# Tuning a minibinder against a DUF2019 domain

The target is a DUF2019 domain-containing protein from Eubacteriales.

Target sequence: MKDYYNTFVDLSLQGCKKDDYADKQKVKKNNAAFKKLYSMQDEMRQNVSEEIWYKLLNHEDDRVKVHAATFCLKINILVEQAIVTLEKIRDDSGDSTISFSAKMVLQLYKDGSLL

Starting binder: EELDVDKIKKELEKNFEKLRELRKRFRKELKKGDPKEVFKKYKEELKKYIKPVEKLLDILYEYGFQNLIYVLFKSFISSVSKEFAKSKEAYRLR

The two are predicted to dock like this:
Amino acid sequence: MKDYYNTFVDLSLQGCKKDDYADKQKVKKNNAAFKKLYSMQDEMRQNVSEEIWYKLLNHEDDRVKVHAATFCLKINILVEQAIVTLEKIRDDSGDSTISFSAKMVLQLYKDGSLL
Amino acid sequence: EELDVDKIKKELEKNFEKLRELRKRFRKELKKGDPKEVFKKYKEELKKYIKPVEKLLDILYEYGFQNLIYVLFKSFISSVSKEFAKSKEAYRLR
């Protein structure tokens, strides 16, 4: 049995913050985790319940929330909650890279370009 | 020296907004203009704003960075290119 909640969280937490990009090892970990997380999109669409997505959207770490909201928008689940989450991160995150990611996910979603 | 990610983000956002506006104008002019002339005009204008984005994405890829920003903008550029190609093919079939 796969533990999608903890796997999603663990992969999201390897994401670089603004100051991490100078550390090549952290960048390598970020790139590998990002690739794995987004390769699981179709699998998670089929196997992860709305209850788990709701829990991910309410996680304490903004990196987890940005990816969870992105997946929710792409698969059309919890859309209103995903938008509110991204808006809060865009406006309130202390990390400019995470804030920019939330902003761009929202703008691409509004444009119909979030694929 | 440290990669200036904030500068790259600002430039990407700037070109995104220009491409968004250009896409709206393309759709509007295609409805009322000569499609052949509209495709001719907009082919060059799309290149003008797509190329800077592609250059910045090449820099991110060259330094081994793959992150949400990279994927989002690569997807966006692909979406713009596909829309133009589909519209052109639809015109050719009429």

Every structure and binding outcome here is computed, not measured.

## 1. What does Glu2Gln/Tyr70Gln do?

This variant ranks lower than the template, the best design so far, which is still the starting binder. Neither Glu2, near the binder's N terminus, nor Tyr70, in helix 3, has a steady partner on the target. The variant cannot be placed reliably, and the contacts do not explain why.

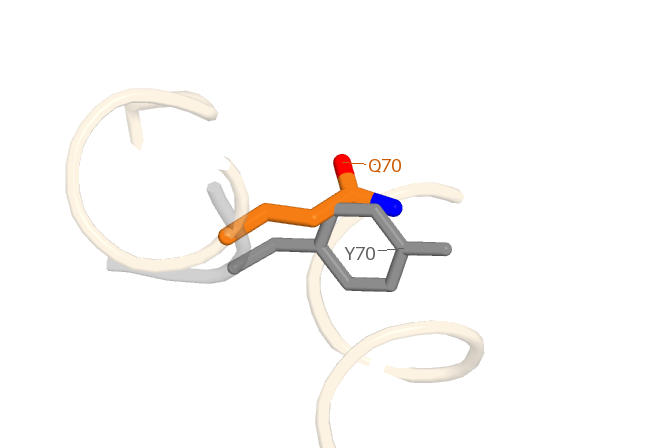
Tyr70Gln, with no target residue near enough to draw; close-ups show old side chains in gray, new ones in orange and target residues in blue. Dashes in these pictures mark polar contacts in a single prediction; only those that persist from model to model count as bonds in the text.

## 2. How does the loop before helix 3 take Gln66His/Leu68Tyr?

The pair is predicted to be harmful. In the template, Gln66 touches target Asn31, and Leu68 nestles against target Tyr38, His67 and Val105. Two rings may crowd this loop, though the variant's placement is too uncertain to tell.

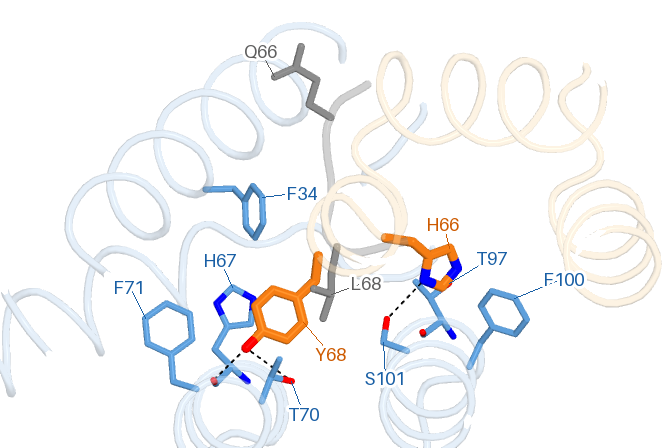
Gln66His/Leu68Tyr near target Phe34, His67 and Phe100.

## 3. What comes of Glu13Lys/Asn67Glu/Leu72Phe?

It ranks far lower, with no dependable binding arrangement. Glu13, in helix 1, forms a salt bridge with target Lys103, so a lysine there could turn attraction into repulsion. The variant also charges the lightly engaged loop position 67 and enlarges Leu72, which lies against target Val105 and Leu108. Any of these could contribute.

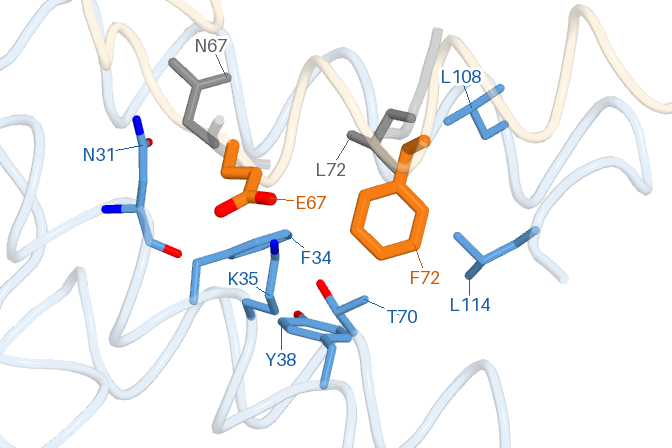
Asn67Glu/Leu72Phe near target Asn31, Phe34 and Leu108.

## 4. What about Leu68Ile/Phe76Glu?

These swaps are predicted to be very harmful. Phe76, in helix 3, covers target Leu108 and Ser113, and glutamate would bring a charge to that partly oily patch. This seems a larger disturbance than rebranching Leu68, but no trustworthy complex emerges to check.

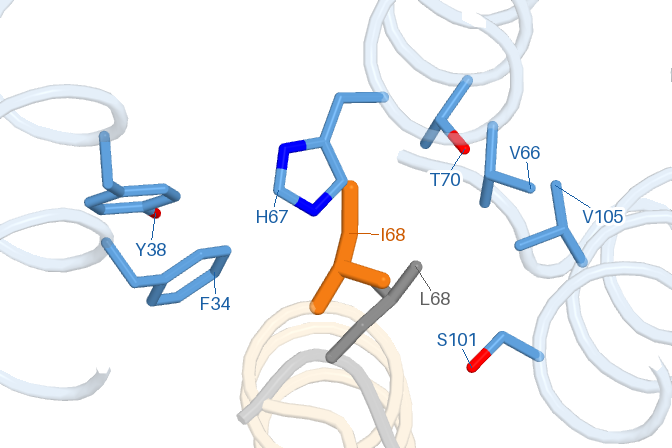
Leu68Ile near target Tyr38, His67 and Val105.

## 5. Where does Glu17Gln/Ile69Val/Val71Pro land?

It ranks below the template, and its position on the target is unresolved. Glu17 only grazes target Gln107, loop residue Ile69 leans on target Phe100, and Val71 has no steady partner. Shortening Ile69 could weaken its contact, while proline could distort the start of helix 3.

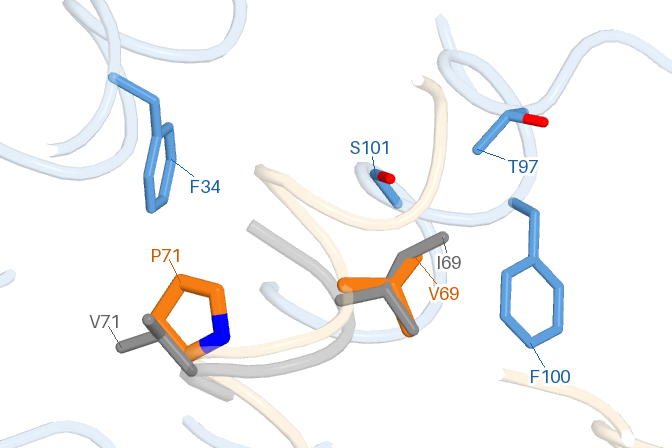
Ile69Val/Val71Pro near target Phe34 and Phe100.

## 6. How does Glu13Ile/Arg23Ile/Phe73Arg compare?

The ranking falls sharply. The swaps remove two helix 1 salt bridges, Glu13 to target Lys103 and Arg23 to target Asp111, and put a charge where Phe73 meets target Met104. Each is a plausible cause, and the model offers no reliable complex.

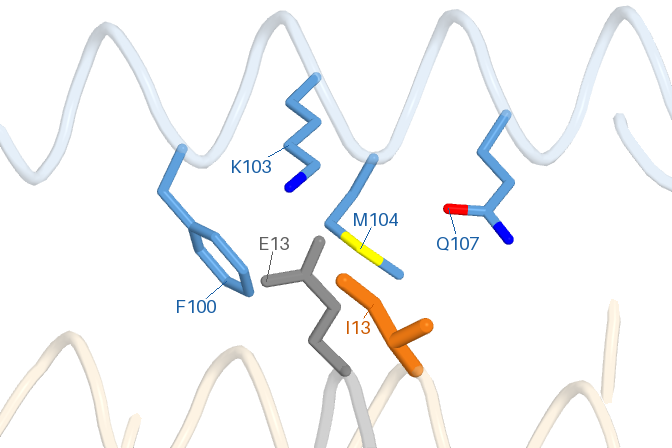
Glu13Ile near target Phe100, Lys103 and Met104.

## 7. What happens with Val71Ile/Phe73Leu in helix 3?

A large predicted harm follows, along with an uncertain placement. Val71 has no steady contact to lose, whereas Phe73 rests on target Met104. Both swaps stay hydrophobic, so the shape of the aromatic ring may matter.

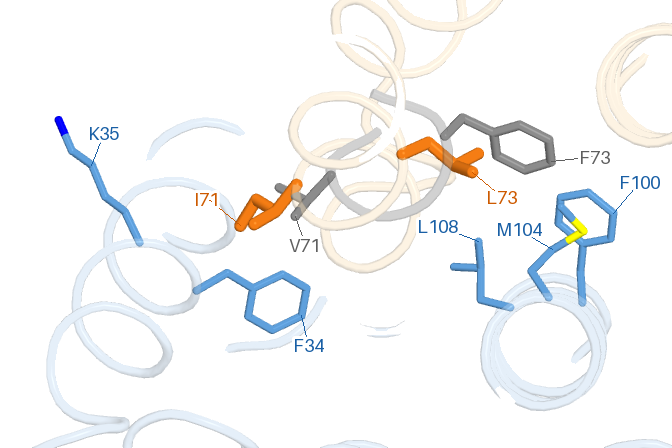
Val71Ile/Phe73Leu near target Phe34, Met104 and Leu108.

## 8. What is the effect of Glu2Gln/Leu72Pro/Ser75Glu?

This variant ranks higher and becomes the template. Position 72 trades target Val105 and Leu108 for Tyr38 and Leu114, and proline is often tolerated in a helix's first turn. Where Ser75 only brushed target Leu115, Glu75 forms a salt bridge with target Lys74. Gln2 remains unengaged.

Elsewhere, binder Tyr61 gains contacts with target Asn31, Phe34 and Lys35, while Ile69 leaves target Phe100. The gain may come from this wider reseating, and no swap can be credited alone.

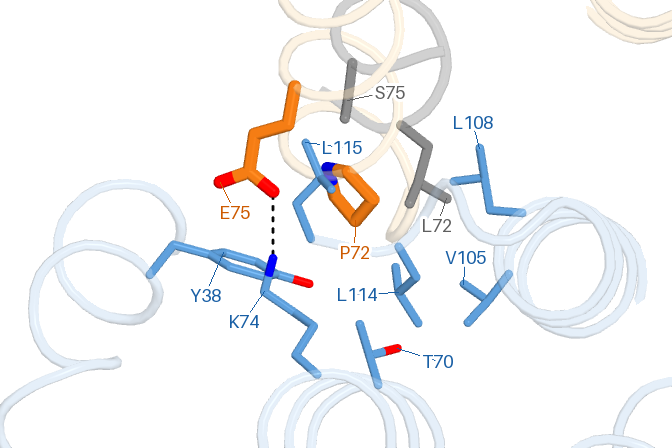
Leu72Pro/Ser75Glu near target Tyr38, Lys74 and Leu114.

## 9. How does Asn67Gly/Val71Ile fare?

It ranks lower. Asn67 has no steady contact in the template, and Gly67 merely skims target Asn30 and Phe34. Val71 now meets target Phe34 and Tyr38, but Ile71 keeps only Tyr38. That loss, or a loop loosened by glycine, could be responsible.

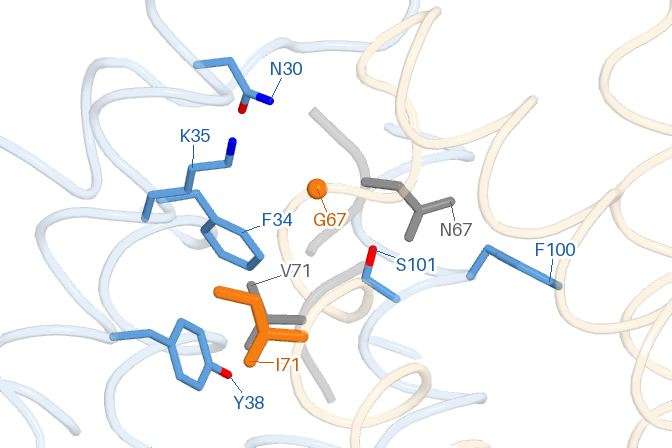
Asn67Gly/Val71Ile near target Asn30, Phe34 and Tyr38.

## 10. What does Lys9Ile/Gln66Val/Pro72Trp bring?

The trio is predicted to be strongly harmful. Ile9, in helix 1, stays against target Thr97 and Phe100 but loses the lysine's hydrogen bond to Thr97. Val66 reaches target Phe100, while Trp72 leaves target Tyr38 and spreads over Thr70, Phe71, Lys74 and Leu114. Binder Phe16 and Tyr61 each lose a partner, so the bulky ring may be disturbing the overall fit.

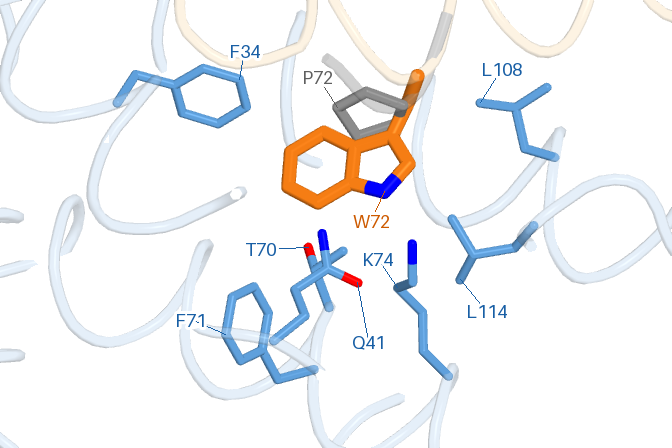
Pro72Trp near target Thr70, Phe71, Lys74 and Leu114.

## 11. And Gln66Ala/Val71Ile?

The pair is predicted to be helpful, and both swaps enter the template. Ala66 gives up a faint touch on target Cys16, and Ile71 again keeps only target Tyr38. Nearby, binder Phe65 gains target Thr97 and Leu68 gains target Phe34, although other contacts lapse. Since Val71Ile also appears in lower-ranked variants 7 and 9, its companions seem to matter, and a small residue at 66 may help the loop settle.

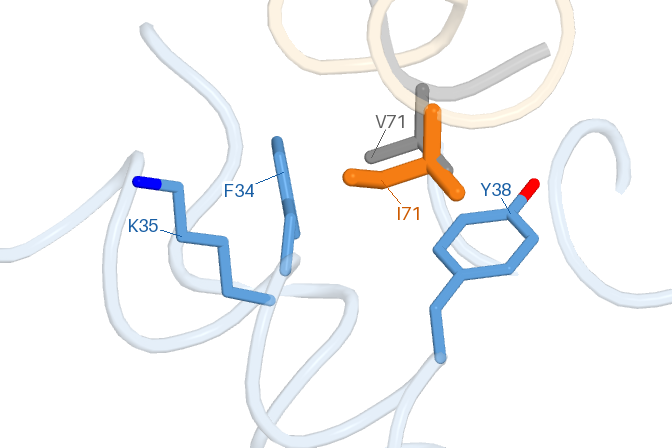
Val71Ile near target Phe34, Lys35 and Tyr38.

## 12. Does Arg25Lys/Asn67Gly change the ranking?

Yes, it ranks lower. Position 25, in helix 1, is unengaged with either side chain. Asn67 now lies against target Phe34, whereas glycine makes only glancing contacts. With variant 9, this suggests that glycine suits position 67 poorly, perhaps by making the loop too flexible.

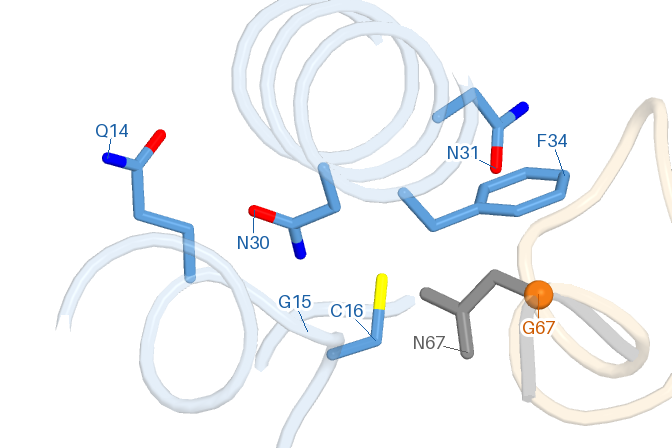
Asn67Gly near target Asn30, Asn31 and Phe34.

## 13. What follows from Arg20Leu/Phe39Tyr/Leu68Pro?

The combination is predicted to be harmless, and the template stays. Leu20, in helix 1, still touches target Asp111 but lacks the arginine's salt bridge to it and its hydrogen bond to the target Gln107 backbone. Position 39, in helix 2, has no steady partner. Pro68 keeps target His67 and Ser101, trading Phe34 and Ile98 for Val66. New contacts, including a hydrogen bond from the Asn67 backbone to target Ser101, may offset the losses.

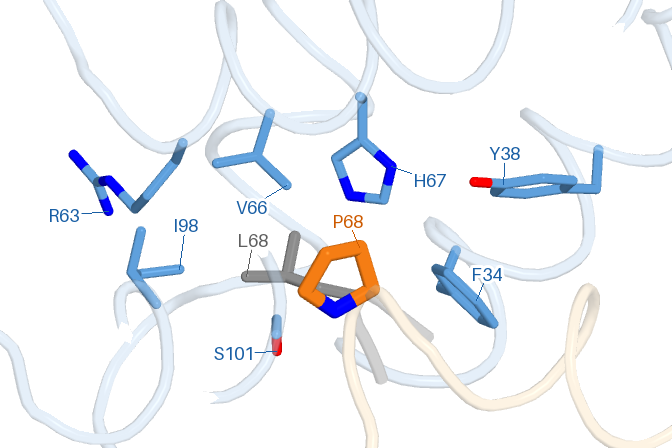
Leu68Pro near target Val66, His67 and Ser101.

## 14. How does Lys24Asn/Tyr70Gln/Phe84Leu turn out?

It ranks much lower. Asn24 loses the salt bridge that Lys24 makes from helix 1 to target Asp111. Positions 70 and 84, in helix 3, have no steady target contact before or after, so their rings may instead support the binder's own fold. Tyr70Gln is also part of lower-ranked variant 1, but is never tested alone.

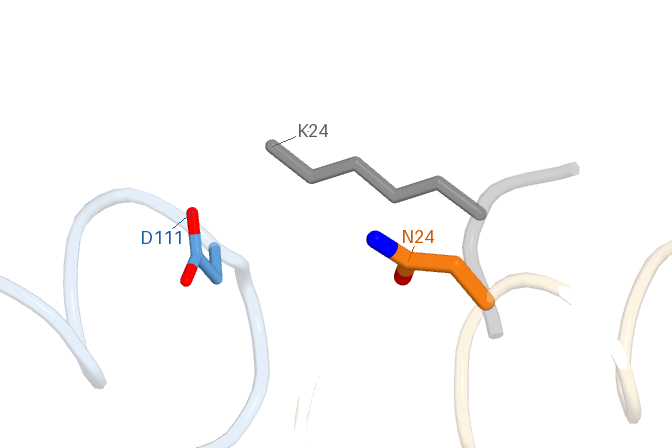
Lys24Asn near target Asp111.

## 15. What happens under Glu62Met/Pro72Arg/Glu75Lys?

The predicted effect is very harmful, and the complex can no longer be modelled with confidence. Glu62, in helix 2, hardly reaches target Val27. The other swaps replace Pro72's nonpolar contacts and Glu75's salt bridge with two positive charges near target Lys74, which probably repels them.

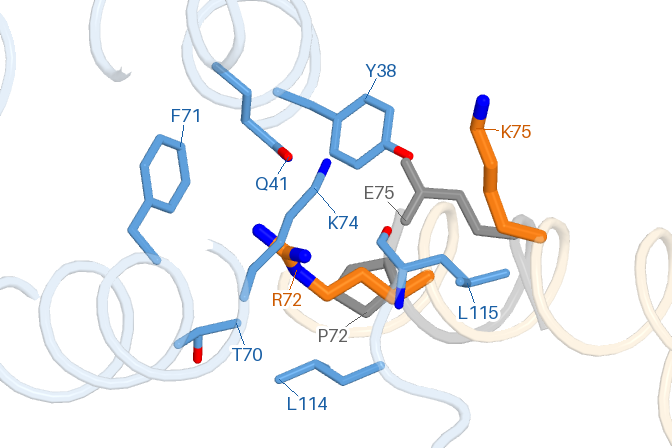
Pro72Arg/Glu75Lys near target Tyr38, Lys74 and Leu114.

## 16. What does trimming by Tyr61Ala/Leu68Ala do?

The ranking is about unchanged, so the template is kept. Ala61, in helix 2, loses the ring's contacts with target Asn31 and Lys35 but retains the backbone hydrogen bond to Asn31. Ala68 only skims the pocket that leucine occupied, while Asn67 gains a hydrogen bond to target His67. Neither large side chain appears essential here.

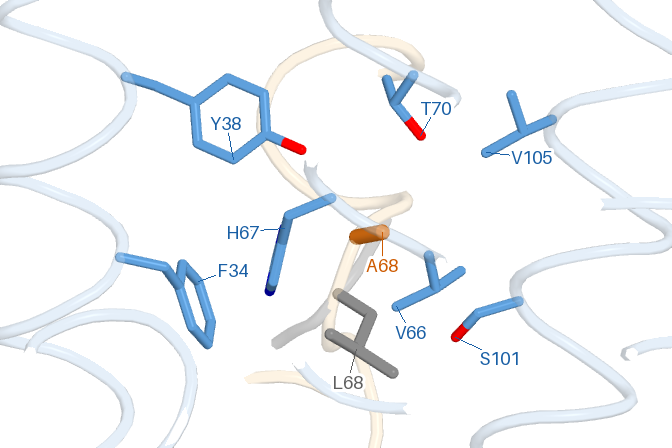
Leu68Ala near target Phe34, His67 and Ser101.

## 17. Where does Glu13Arg/Phe76Asn rank?

It ranks far below the template, without a credible placement. Arginine brings a positive charge toward target Lys103, and asparagine removes the ring covering target Leu108. Every variant altering position 13 or 76 drops steeply, which suggests both matter, though each carries other swaps.

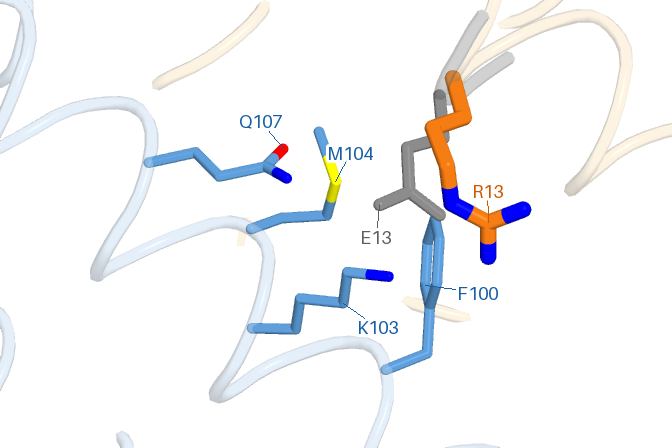
Glu13Arg near target Lys103, Met104 and Gln107.

## 18. What comes of Tyr61Lys/Glu62Asp/Phe65Gln?

The three are predicted to be helpful together and join the template. Loop residue Phe65 lay against target Tyr21 and Thr97. Gln65 instead hydrogen-bonds to Thr97 and to the backbone of target Lys17 and Lys18, while binder Tyr63 takes over Tyr21. An amide can satisfy exposed backbone groups as a phenyl ring cannot, which may explain the gain.

Lys61 loses the hydrogen bond to target Asn31 and rests on Phe34, close to the like charge of target Lys35. Asp62, like the glutamate, scarcely meets target Val27.

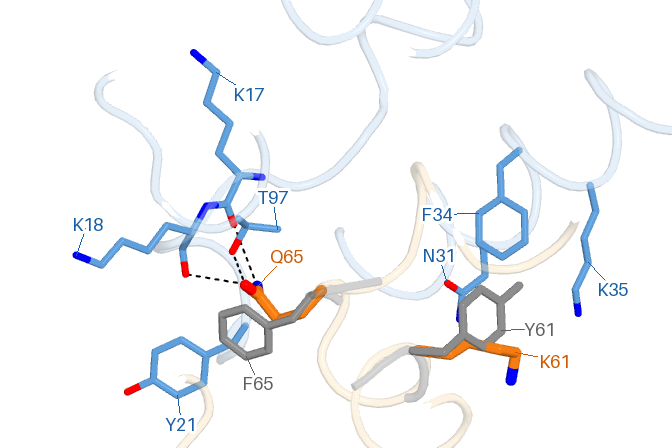
Tyr61Lys/Phe65Gln near target Lys17, Lys18, Phe34 and Thr97.

## 19. How does Lys9Tyr/Gly64Ile perform?

It ranks far lower. Tyr9 preserves the lysine's contacts with target Thr97 and Phe100, hydrogen bond included. Ile64 reaches target Tyr21, but the binder shifts, and Leu12, Arg23 and Lys61 lose their contacts with target Phe100, Ser113 and Phe34, respectively. Gly64 may allow a loop turn that branched isoleucine resists.

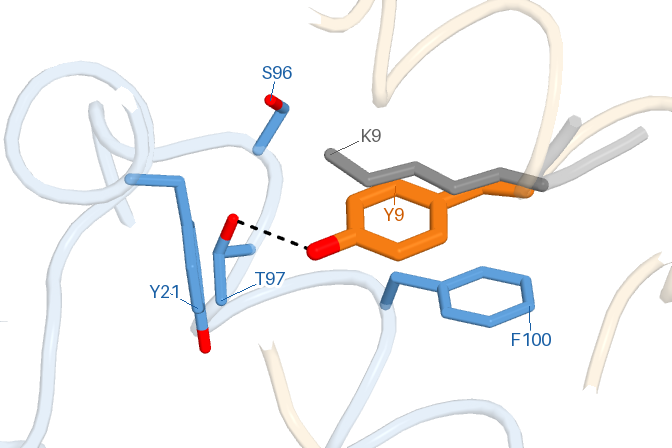
Lys9Tyr near target Ser96, Thr97 and Phe100.

## What this target wants

Variant 18 is the best overall, ranking far above the start with a confidently predicted interface. It carries Glu2Gln/Tyr61Lys/Glu62Asp/Phe65Gln/Gln66Ala/Val71Ile/Leu72Pro/Ser75Glu.

Final binder: EQLDVDKIKKELEKNFEKLRELRKRFRKELKKGDPKEVFKKYKEELKKYIKPVEKLLDILKDYGQANLIYIPFKEFISSVSKEFAKSKEAYRLR

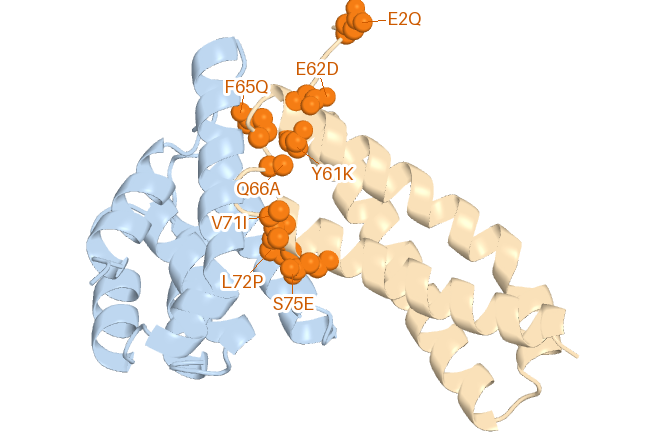
The whole final complex, with the target in pale blue, the binder in pale orange and side chains that differ from the start as orange spheres.

Because the swaps come in groups, advice on single positions is inferred. The predictions favor hydrophobic cover for target Phe100, Met104 and Leu108, supplied by binder Leu12, Phe16, Phe73 and Phe76. Beside it, Tyr70, Ile71 and a compact Pro72 cover target Phe34, Tyr38 and Leu114.

Around these patches, the predictions favor acids at binder positions 13 and 75, facing target Lys103 and Lys74, and basic residues at the end of helix 1 nearest target Asp111, although Arg20 appears replaceable. In the loop, they favor a hydrogen-bonding Gln65, a small residue at 66, and keeping Gly64 and Asn67. Positions 61 and 68 accept smaller side chains.

The predictions disfavor positive charge at 13 or 75, large side chains at 72, glycine at 67, and giving up the rings at 70, 73 or 76.